The target was a putative pre-16S rRNA nuclease from Flavobacteriales, possibly a single domain of it.

Target sequence: MGKCLGIDFGLKRTGISISDETNKIAFPLKTVKSDSLINEIHNINKTEAIEKIIIGKPYDLKGNLLNIETNIISLVKLLKNKFPNILVNRIDERFTSKIAKQTILDSGIGKMKRRSKENIDKISATLILQSYLKKNNYD

Starting minibinder sequence: QEKKEEMKEELREGIKKSKTRKEYSEFIIEFRKRLKSPEQRKIFKKVLKELMKEIVEMIDKEDEEKKEEVEDTALFVLLVELFVRRLQ

In silico complex, binder last:
Amino acid sequence: MGKCLGIDFGLKRTGISISDETNKIAFPLKTVKSDSLINEIHNINKTEAIEKIIIGKPYDLKGNLLNIETNIISLVKLLKNKFPNILVNRIDERFTSKIAKQTILDSGIGKMKRRSKENIDKISATLILQSYLKKNNYD
Amino acid sequence: QEKKEEMKEELREGIKKSKTRKEYSEFIIEFRKRLKSPEQRKIFKKVLKELMKEIVEMIDKEDEEKKEEVEDTALFVLLVELFVRRLQ
Repeated sequence: MGKCLGIDFGLKRTGISISDETNKIAFPLKTVKSDSLINEIHNINKTEAIEKIIIGKPYDLKGNLLNIETNIISLVKLLKNKFPNILVNRIDERFTSKIAKQTILDSGIGKMKRRSKENIDKISATLILQSYLKKNNYD
Repeated sequence: QEKKEEMKEELREGIKKSKTRKEYSEFIIEFRKRLKSPEQRKIFKKVLKELMKEIVEMIDKEDEEKKEEVEDTALFVLLVELFVRRLQ
């Protein structure tokens, strides 16, 4: 079966995660410039046989959708047009970026400052994807 | 103390042996089966903290090529923590 990508979309940077071949565990993959995202997904799909793309819904802590949702809706339309055989799903993960940042702080990985923003984005994308895989798989 | 060091070495070995996402997944899934008891989960939390501290302390001592390897190892240890945390 094809693999799943997790997407933590931002205006400037986008975190990307990928599932293992059995779609059970999410792995951080890369952080890319958001304006290159479609091309990066194309390149990943050449070697990784992608079946689904999972994108978070950008809620604030009060449950309101953030303005970036407009950009994500446009992204979803582009993805469906460019990759008609890849399913696009949305998931509500209000705390993924906060959890990722806190996890990095607790670990001490912040000493790797040259890559800390990229690591936050990748971990956020991983949490999004792992949440989806948990809901749709029995562990 | 012996159980903690045994678990720590098991994690190091699993990380070292795993080369593909499939191999990492198989290791993590099998390793998780050992974390059924509160005692094992408490030991696991201590082990992860110690491993991460060791890895982070090595970052400044390595050349540029090895820094990337150390950083990837640290990210993997963090992934193991996230997987276990999300399963609770």

Every structure and binding effect described here was predicted by computation, not measured.

The first mutant combined L75E, F76W and L79A in binder helix 4, and versus the starting sequence it was predicted to bind better. L75 had rested against target P28 and I123, whereas E75 met target M112 and formed salt bridges with R115 and K122. An acid plausibly suited this basic patch. W76 and A79 both stayed on target F27, although the smaller A79 no longer reached P28. The gain could not be assigned to any one replacement, and all three entered the parent sequence.

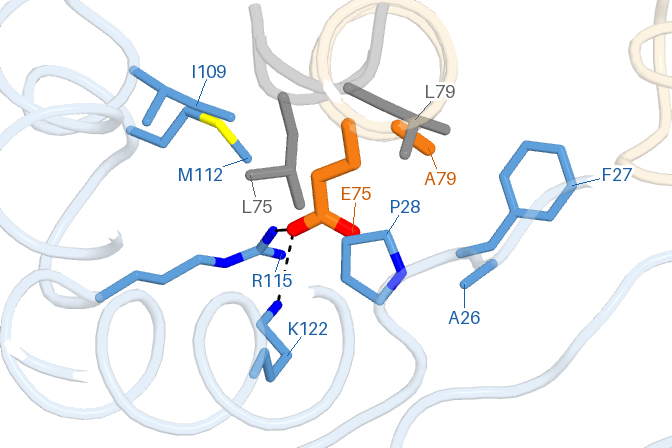
L75E and L79A near target F27, P28, R115 and K122, with old side chains gray, new ones orange and target residues blue. In every panel, a dashed line is a polar contact in that particular model; the text counts only contacts that most of the models share.

The R86A change, near the end of helix 4, seemed to help predicted binding. R86 had lain against target Q130 and K134, and A86 kept only the backbone hydrogen bond to K134, which needed no long side chain. Removing a positive charge beside a lysine may have relieved repulsion. A86 was carried forward.

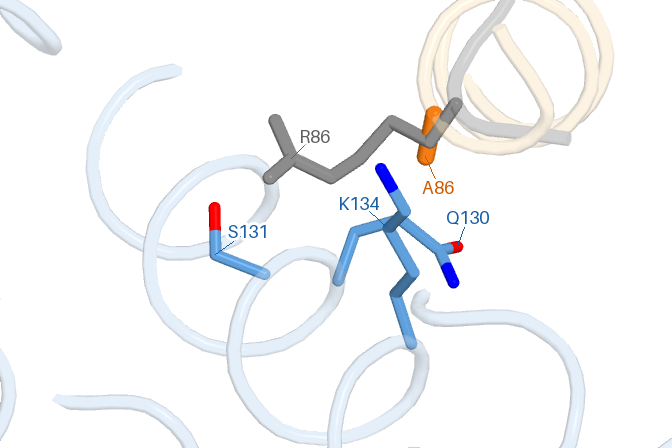
R86A beside target Q130, S131 and K134.

In this binder, S25G with E68I sharply reduced predicted binding. S25, in helix 2, had sat against target D20 and I25, while E68, in helix 4, only grazed target R114 and R115. The mutant could not be placed reliably on the target. Glycine may have loosened helix 2, and isoleucine removed an acid near basic residues, but their effects were not separated.

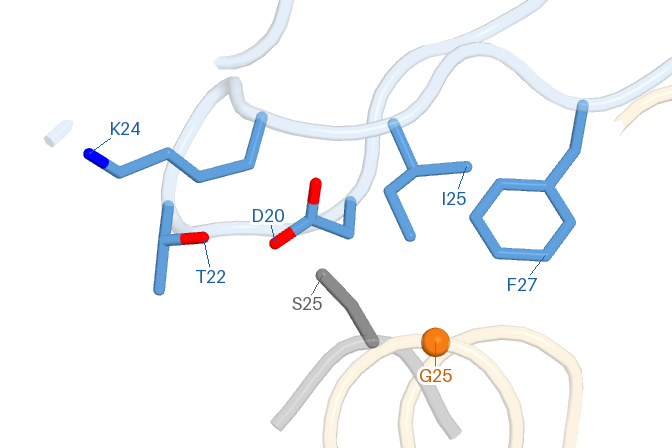
S25G near target D20 and I25, with the mutant laid onto the parent's pose.

Introducing Y24L, S25Y and A86W gave far looser predicted binding. In the parent sequence, Y24 touched target F27, S25 touched D20 and I25, and A86 made its backbone bond to K134. No dependable complex emerged, so losing the ring at binder position 24 and crowding the two small positions remained only possible causes.

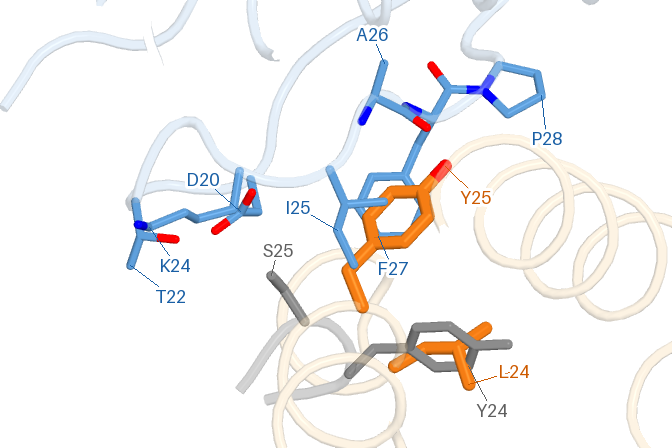
S25Y and Y24L near target D20, I25 and F27, with the mutant laid onto the parent's pose.

Here is what K22E with E75D did: it lowered predicted affinity greatly. Binder K22, in helix 2, had touched target E21. E22 gained a salt bridge to target K3 and a hydrogen bond to the E21 backbone, but set its charge close to that of E21. The shorter D75 touched target P28 and held K122 while losing R115, and binder E64 and D72 also lost their salt bridges. Repulsion, reduced reach or both may have outweighed the new contacts.

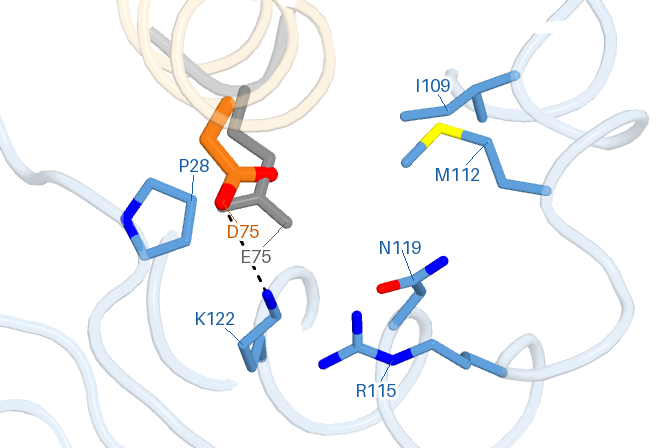
E75D near target P28, R115 and K122.

Versus the parent sequence, the M52A and E64A mutant was predicted to bind far worse. M52, in helix 3, had leaned on target S107, which alanine hardly reached. A64, in helix 4, gave up the salt bridge to target R114. Binder D72 and E75 also let go of target R115, and L78 left T103, suggesting that the two truncations together loosened this whole side of the interface.

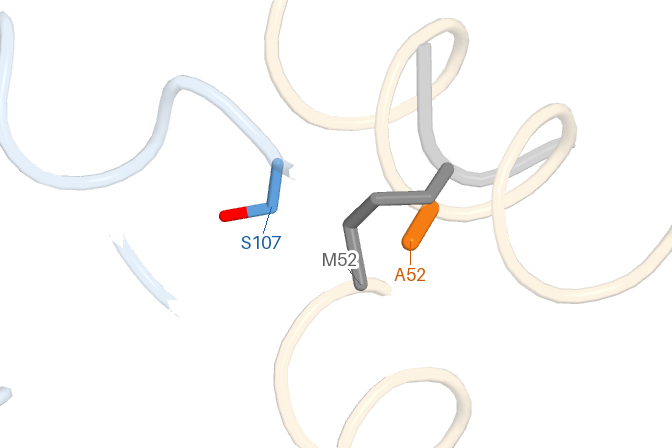
M52A beside target S107.

The combination of R21K, E64R and L78F seemed to hurt predicted binding badly. R21, in helix 2, had lain against target I18, D20 and F27 and paired with E48. In helix 4, E64 had paired with target R114, and L78 had nestled among T103, I109 and I123. With no trustworthy placement of the mutant, the cause stayed open, although an arginine facing R114 would be expected to repel it.

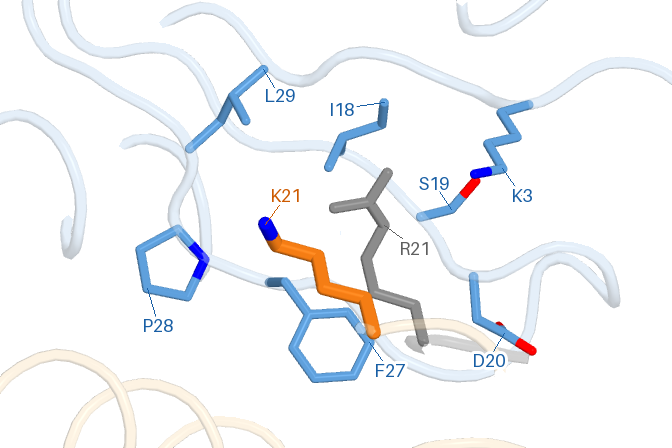
R21K near target I18, D20 and F27.

In this binder, R21V, E71V and E81H together cut predicted binding steeply, leaving its position on the target uncertain. Valine could not reproduce the salt bridges from R21 to target E48, or from E71, in helix 4, to target R114 and R115. E81, further along that helix, had made no lasting contact, so the valines were the likelier culprits.

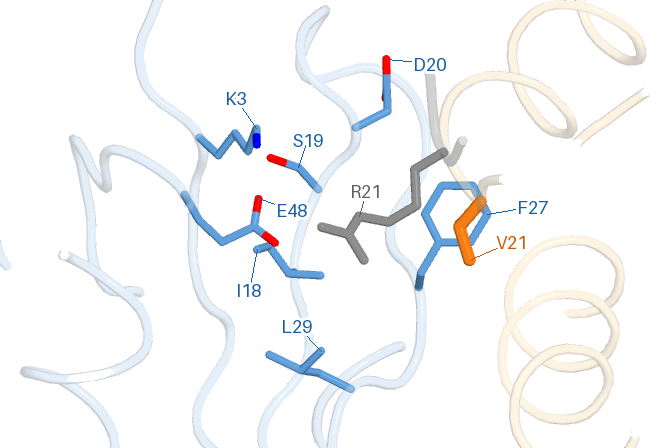
R21V near target I18, F27 and E48, with the mutant laid onto the parent's pose.

With L78A introduced alone, predicted binding became far looser. Leucine had spanned target T103, I109 and I123, but alanine reached only I109. Helix 3 rearranged its contacts too, with binder V56 leaving target G108 and I59 leaving M112. The leucine apparently filled a largely hydrophobic site and helped seat the neighboring helix.

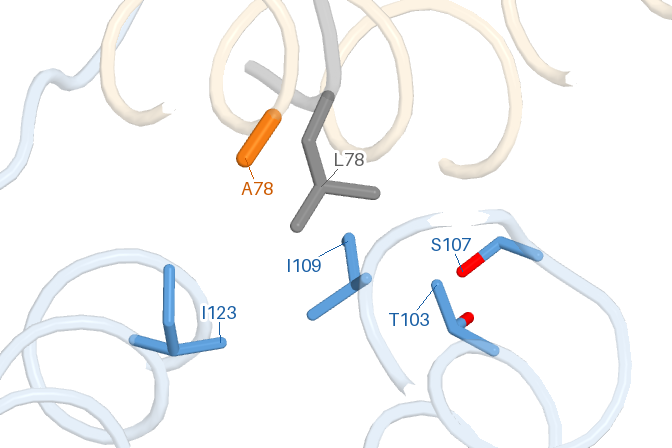
L78A among target T103, S107, I109 and I123.

Here is what E75R with Q88A did: it lowered predicted affinity drastically, and no credible binding arrangement remained. E75 had paired with target R115 and K122, whereas the terminal Q88 had only brushed target K134. Reversing the charge beside those basic residues was the more plausible cause, though it was not tested alone.

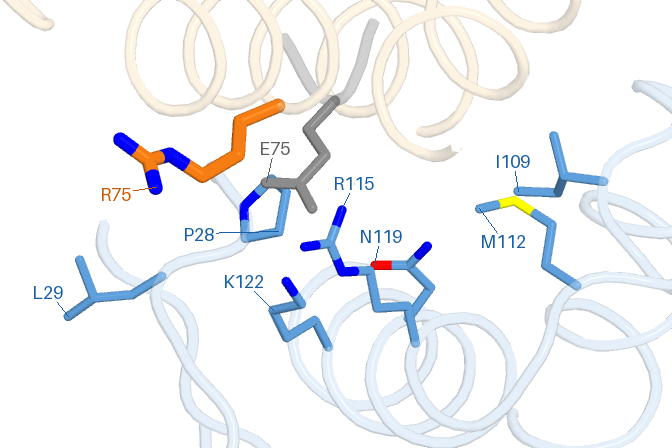
E75R near target R115 and K122.

Versus the parent sequence, R21H with K22V was predicted to bind far worse. These helix 2 replacements removed the arginine that linked target I18, F27 and E48, and the lysine beside target E21. The mutant's placement was too uncertain to read contacts from, but a short, mostly neutral histidine and a valine seemed poor partners for these acids.

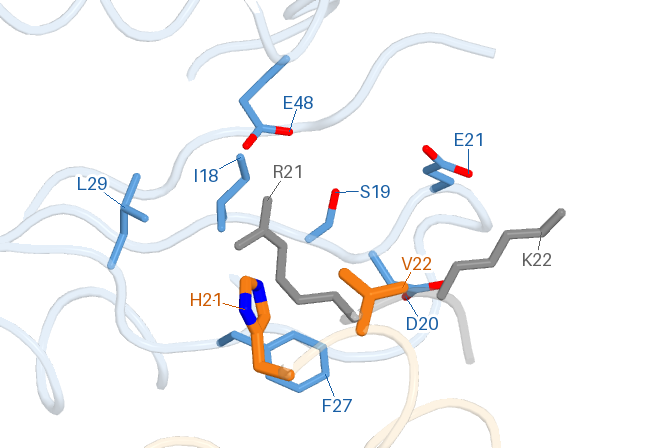
R21H and K22V near target E21, F27 and E48, with the mutant laid onto the parent's pose.

The E2K and Y24F changes seemed to help predicted binding. Position 2, in helix 1, had no persistent target contact before or after. F24 lay against target F27 as tyrosine had, and binder S25 regained contact with that ring. Dropping the hydroxyl may have suited the nonpolar site, although a distant effect of K2 could not be excluded. Both replacements joined the parent sequence.

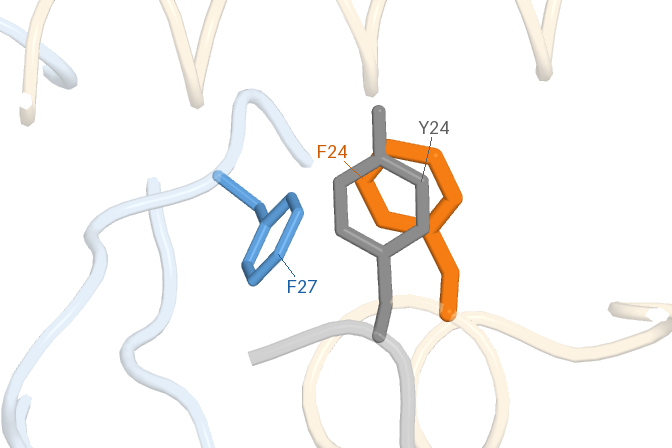
Y24F beside target F27.

In this binder, E75I, E81Q and F83M, all in helix 4, reduced predicted binding. I75 traded the salt bridge to target K122 for contact with P28, and Q81 newly touched target T103. M83 kept target I25 and Q130 but lost the contact F83 had made with K24. The lost charge pair, the lost aromatic ring or both could have been responsible.

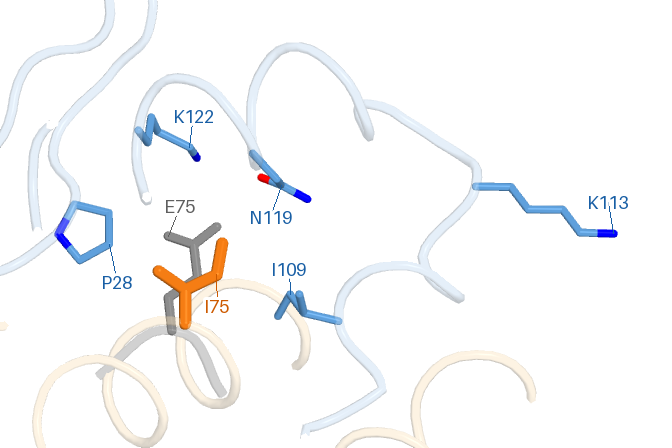
E75I near target P28 and K122.

Introducing L82M in helix 4 left predicted binding about steady. Leucine had touched target T126 and L127, and methionine added T103 and I123. Either hydrophobic side chain apparently served, and the wider reach brought no clear benefit. The parent sequence kept L82.

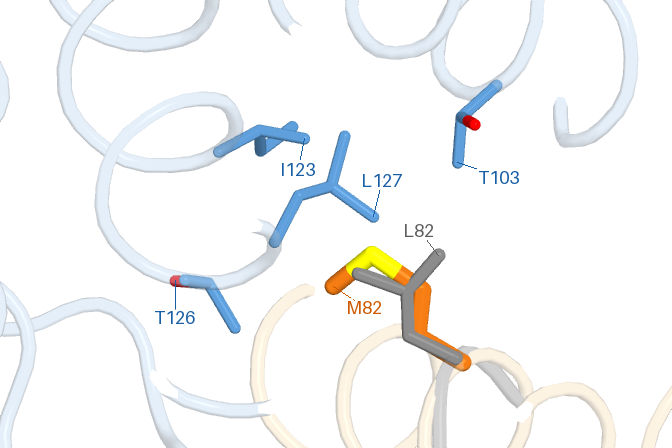
L82M among target T103, I123, T126 and L127.

Here is what R21K with E71L did: it lowered predicted affinity. K21 kept target F27 but lost I18 and the salt bridge to E48, so positive charge alone did not reproduce arginine's contacts. E71 had touched only target M112 in this parent sequence, and L71 added I109 and R115. The lysine's losses may have dominated, though removing an acid near R115 could also have been costly.

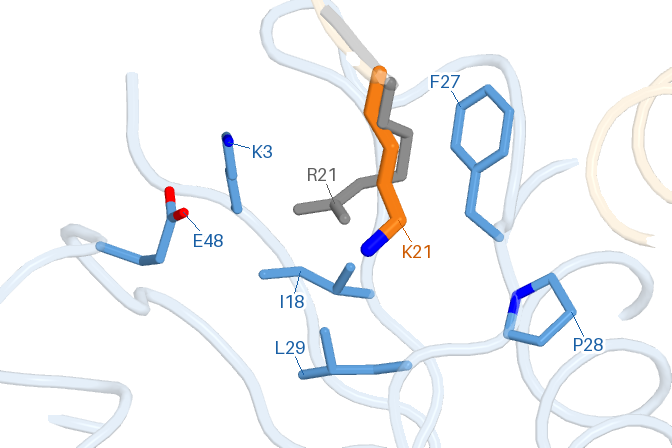
R21K near target I18, F27 and E48.

Versus the parent sequence, E75D with L87Y was predicted to bind worse. D75 retained the salt bridge to target K122 and added P28. At the end of helix 4, L87 had scarcely met target D139, whereas Y87 lay against both K134 and D139. These contacts did not explain the decline, though both mutants carrying D75 had fared worse than their parents.

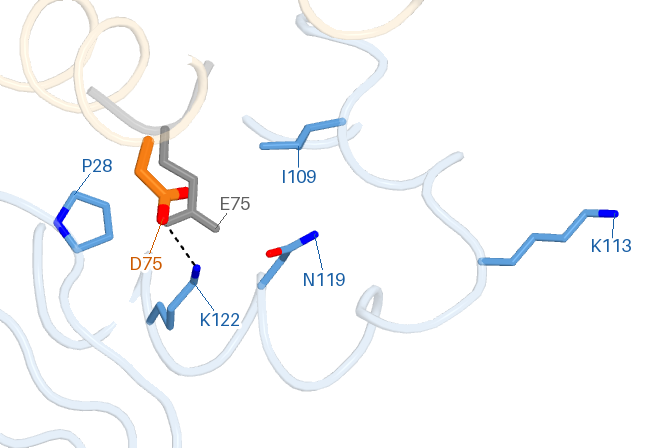
E75D near target P28 and K122.

The I29L, V80A and R85Y changes together seemed to do little to predicted binding. L29, in helix 2, preserved the isoleucine's contacts with target K24 and I25. In helix 4, position 80 stayed clear of the target, while Y85 reached target I99 where arginine had lacked a regular partner. Gains and losses elsewhere, including the loss of the A86 bond to target K134, may have cancelled. None was kept.

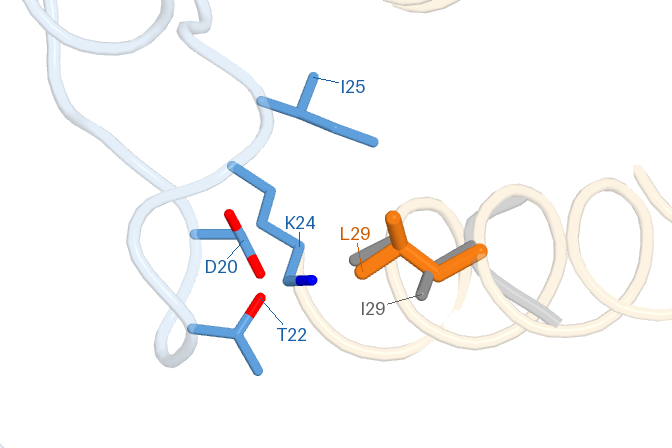
I29L near target K24 and I25.

In this binder, R21Q with F83V greatly reduced predicted binding. Q21 held only target F27, giving up I18 and E48, and V83 kept target I25 and Q130 but lost K24. Both losses echoed earlier mutants, suggesting that arginine's reach and phenylalanine's bulk were useful, although neither was isolated.

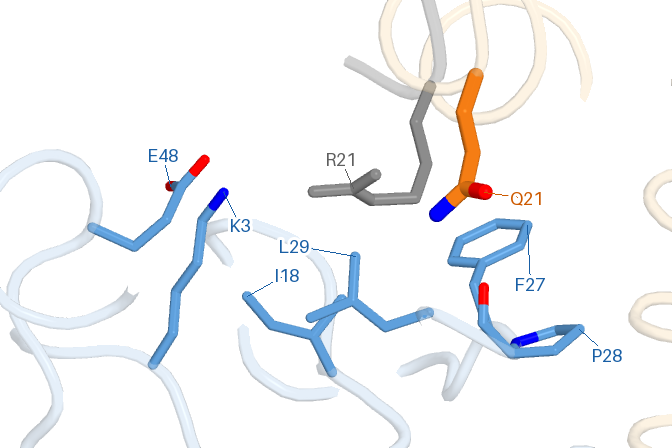
R21Q near target I18, F27 and E48.

With R85Y introduced by itself, predicted binding became looser. R85 had no stable partner, and the tyrosine merely skimmed target T103, without the I99 contact seen earlier. The contacts gave no clear reason for the drop, but I29L or V80A may have offset it in the earlier combination. The replacement was not kept.

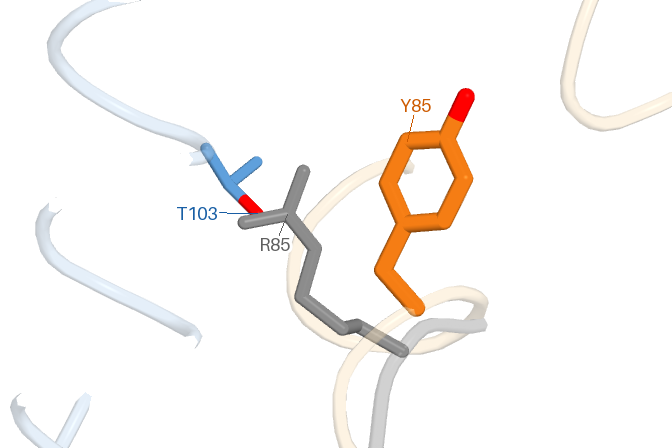
R85Y beside target T103.

The best design carried E2K, Y24F, L75E, F76W, L79A and R86A. It had a confidently modelled interface and was predicted to bind far better than the starting sequence.

Final sequence: QKKKEEMKEELREGIKKSKTRKEFSEFIIEFRKRLKSPEQRKIFKKVLKELMKEIVEMIDKEDEEKKEEVEDTAEWVLAVELFVRALQ

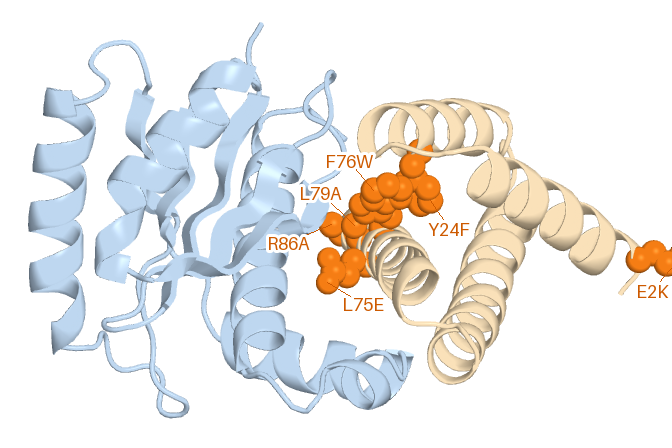
The final complex, with the target pale blue, the binder pale orange and side chains that differ from the start as orange spheres.

For this target, the predictions favored nonpolar cover around F27, supplied by binder F24, W76 and A79 with a small S25 alongside. They favored arginine at binder position 21, reaching target I18, F27 and E48, with K22 beside target E21. Every mutant that replaced R21 fared worse, though each carried other changes. Binder I29 and the aromatic F83 covered target K24 and I25.

Along helix 4, the clearest preference was for leucine over alanine at position 78, against target T103, I109 and I123. Position 82 accepted leucine or methionine against target T126 and L127. Glutamate was favored at position 75, facing target K122, and alanine over arginine at 86, beside target K134. In helix 3, hydrophobic M52, V56 and I59 covered target S107, G108 and M112.

The predictions argued against shrinking L78 and against R85Y alone. From combined replacements, they also cautioned against shortening, neutralizing or reversing E75, removing the acids at binder positions 64 and 71, truncating M52 or F83, and putting glycine or a bulky ring at position 25. Added contacts alone were a poor guide to better predicted binding.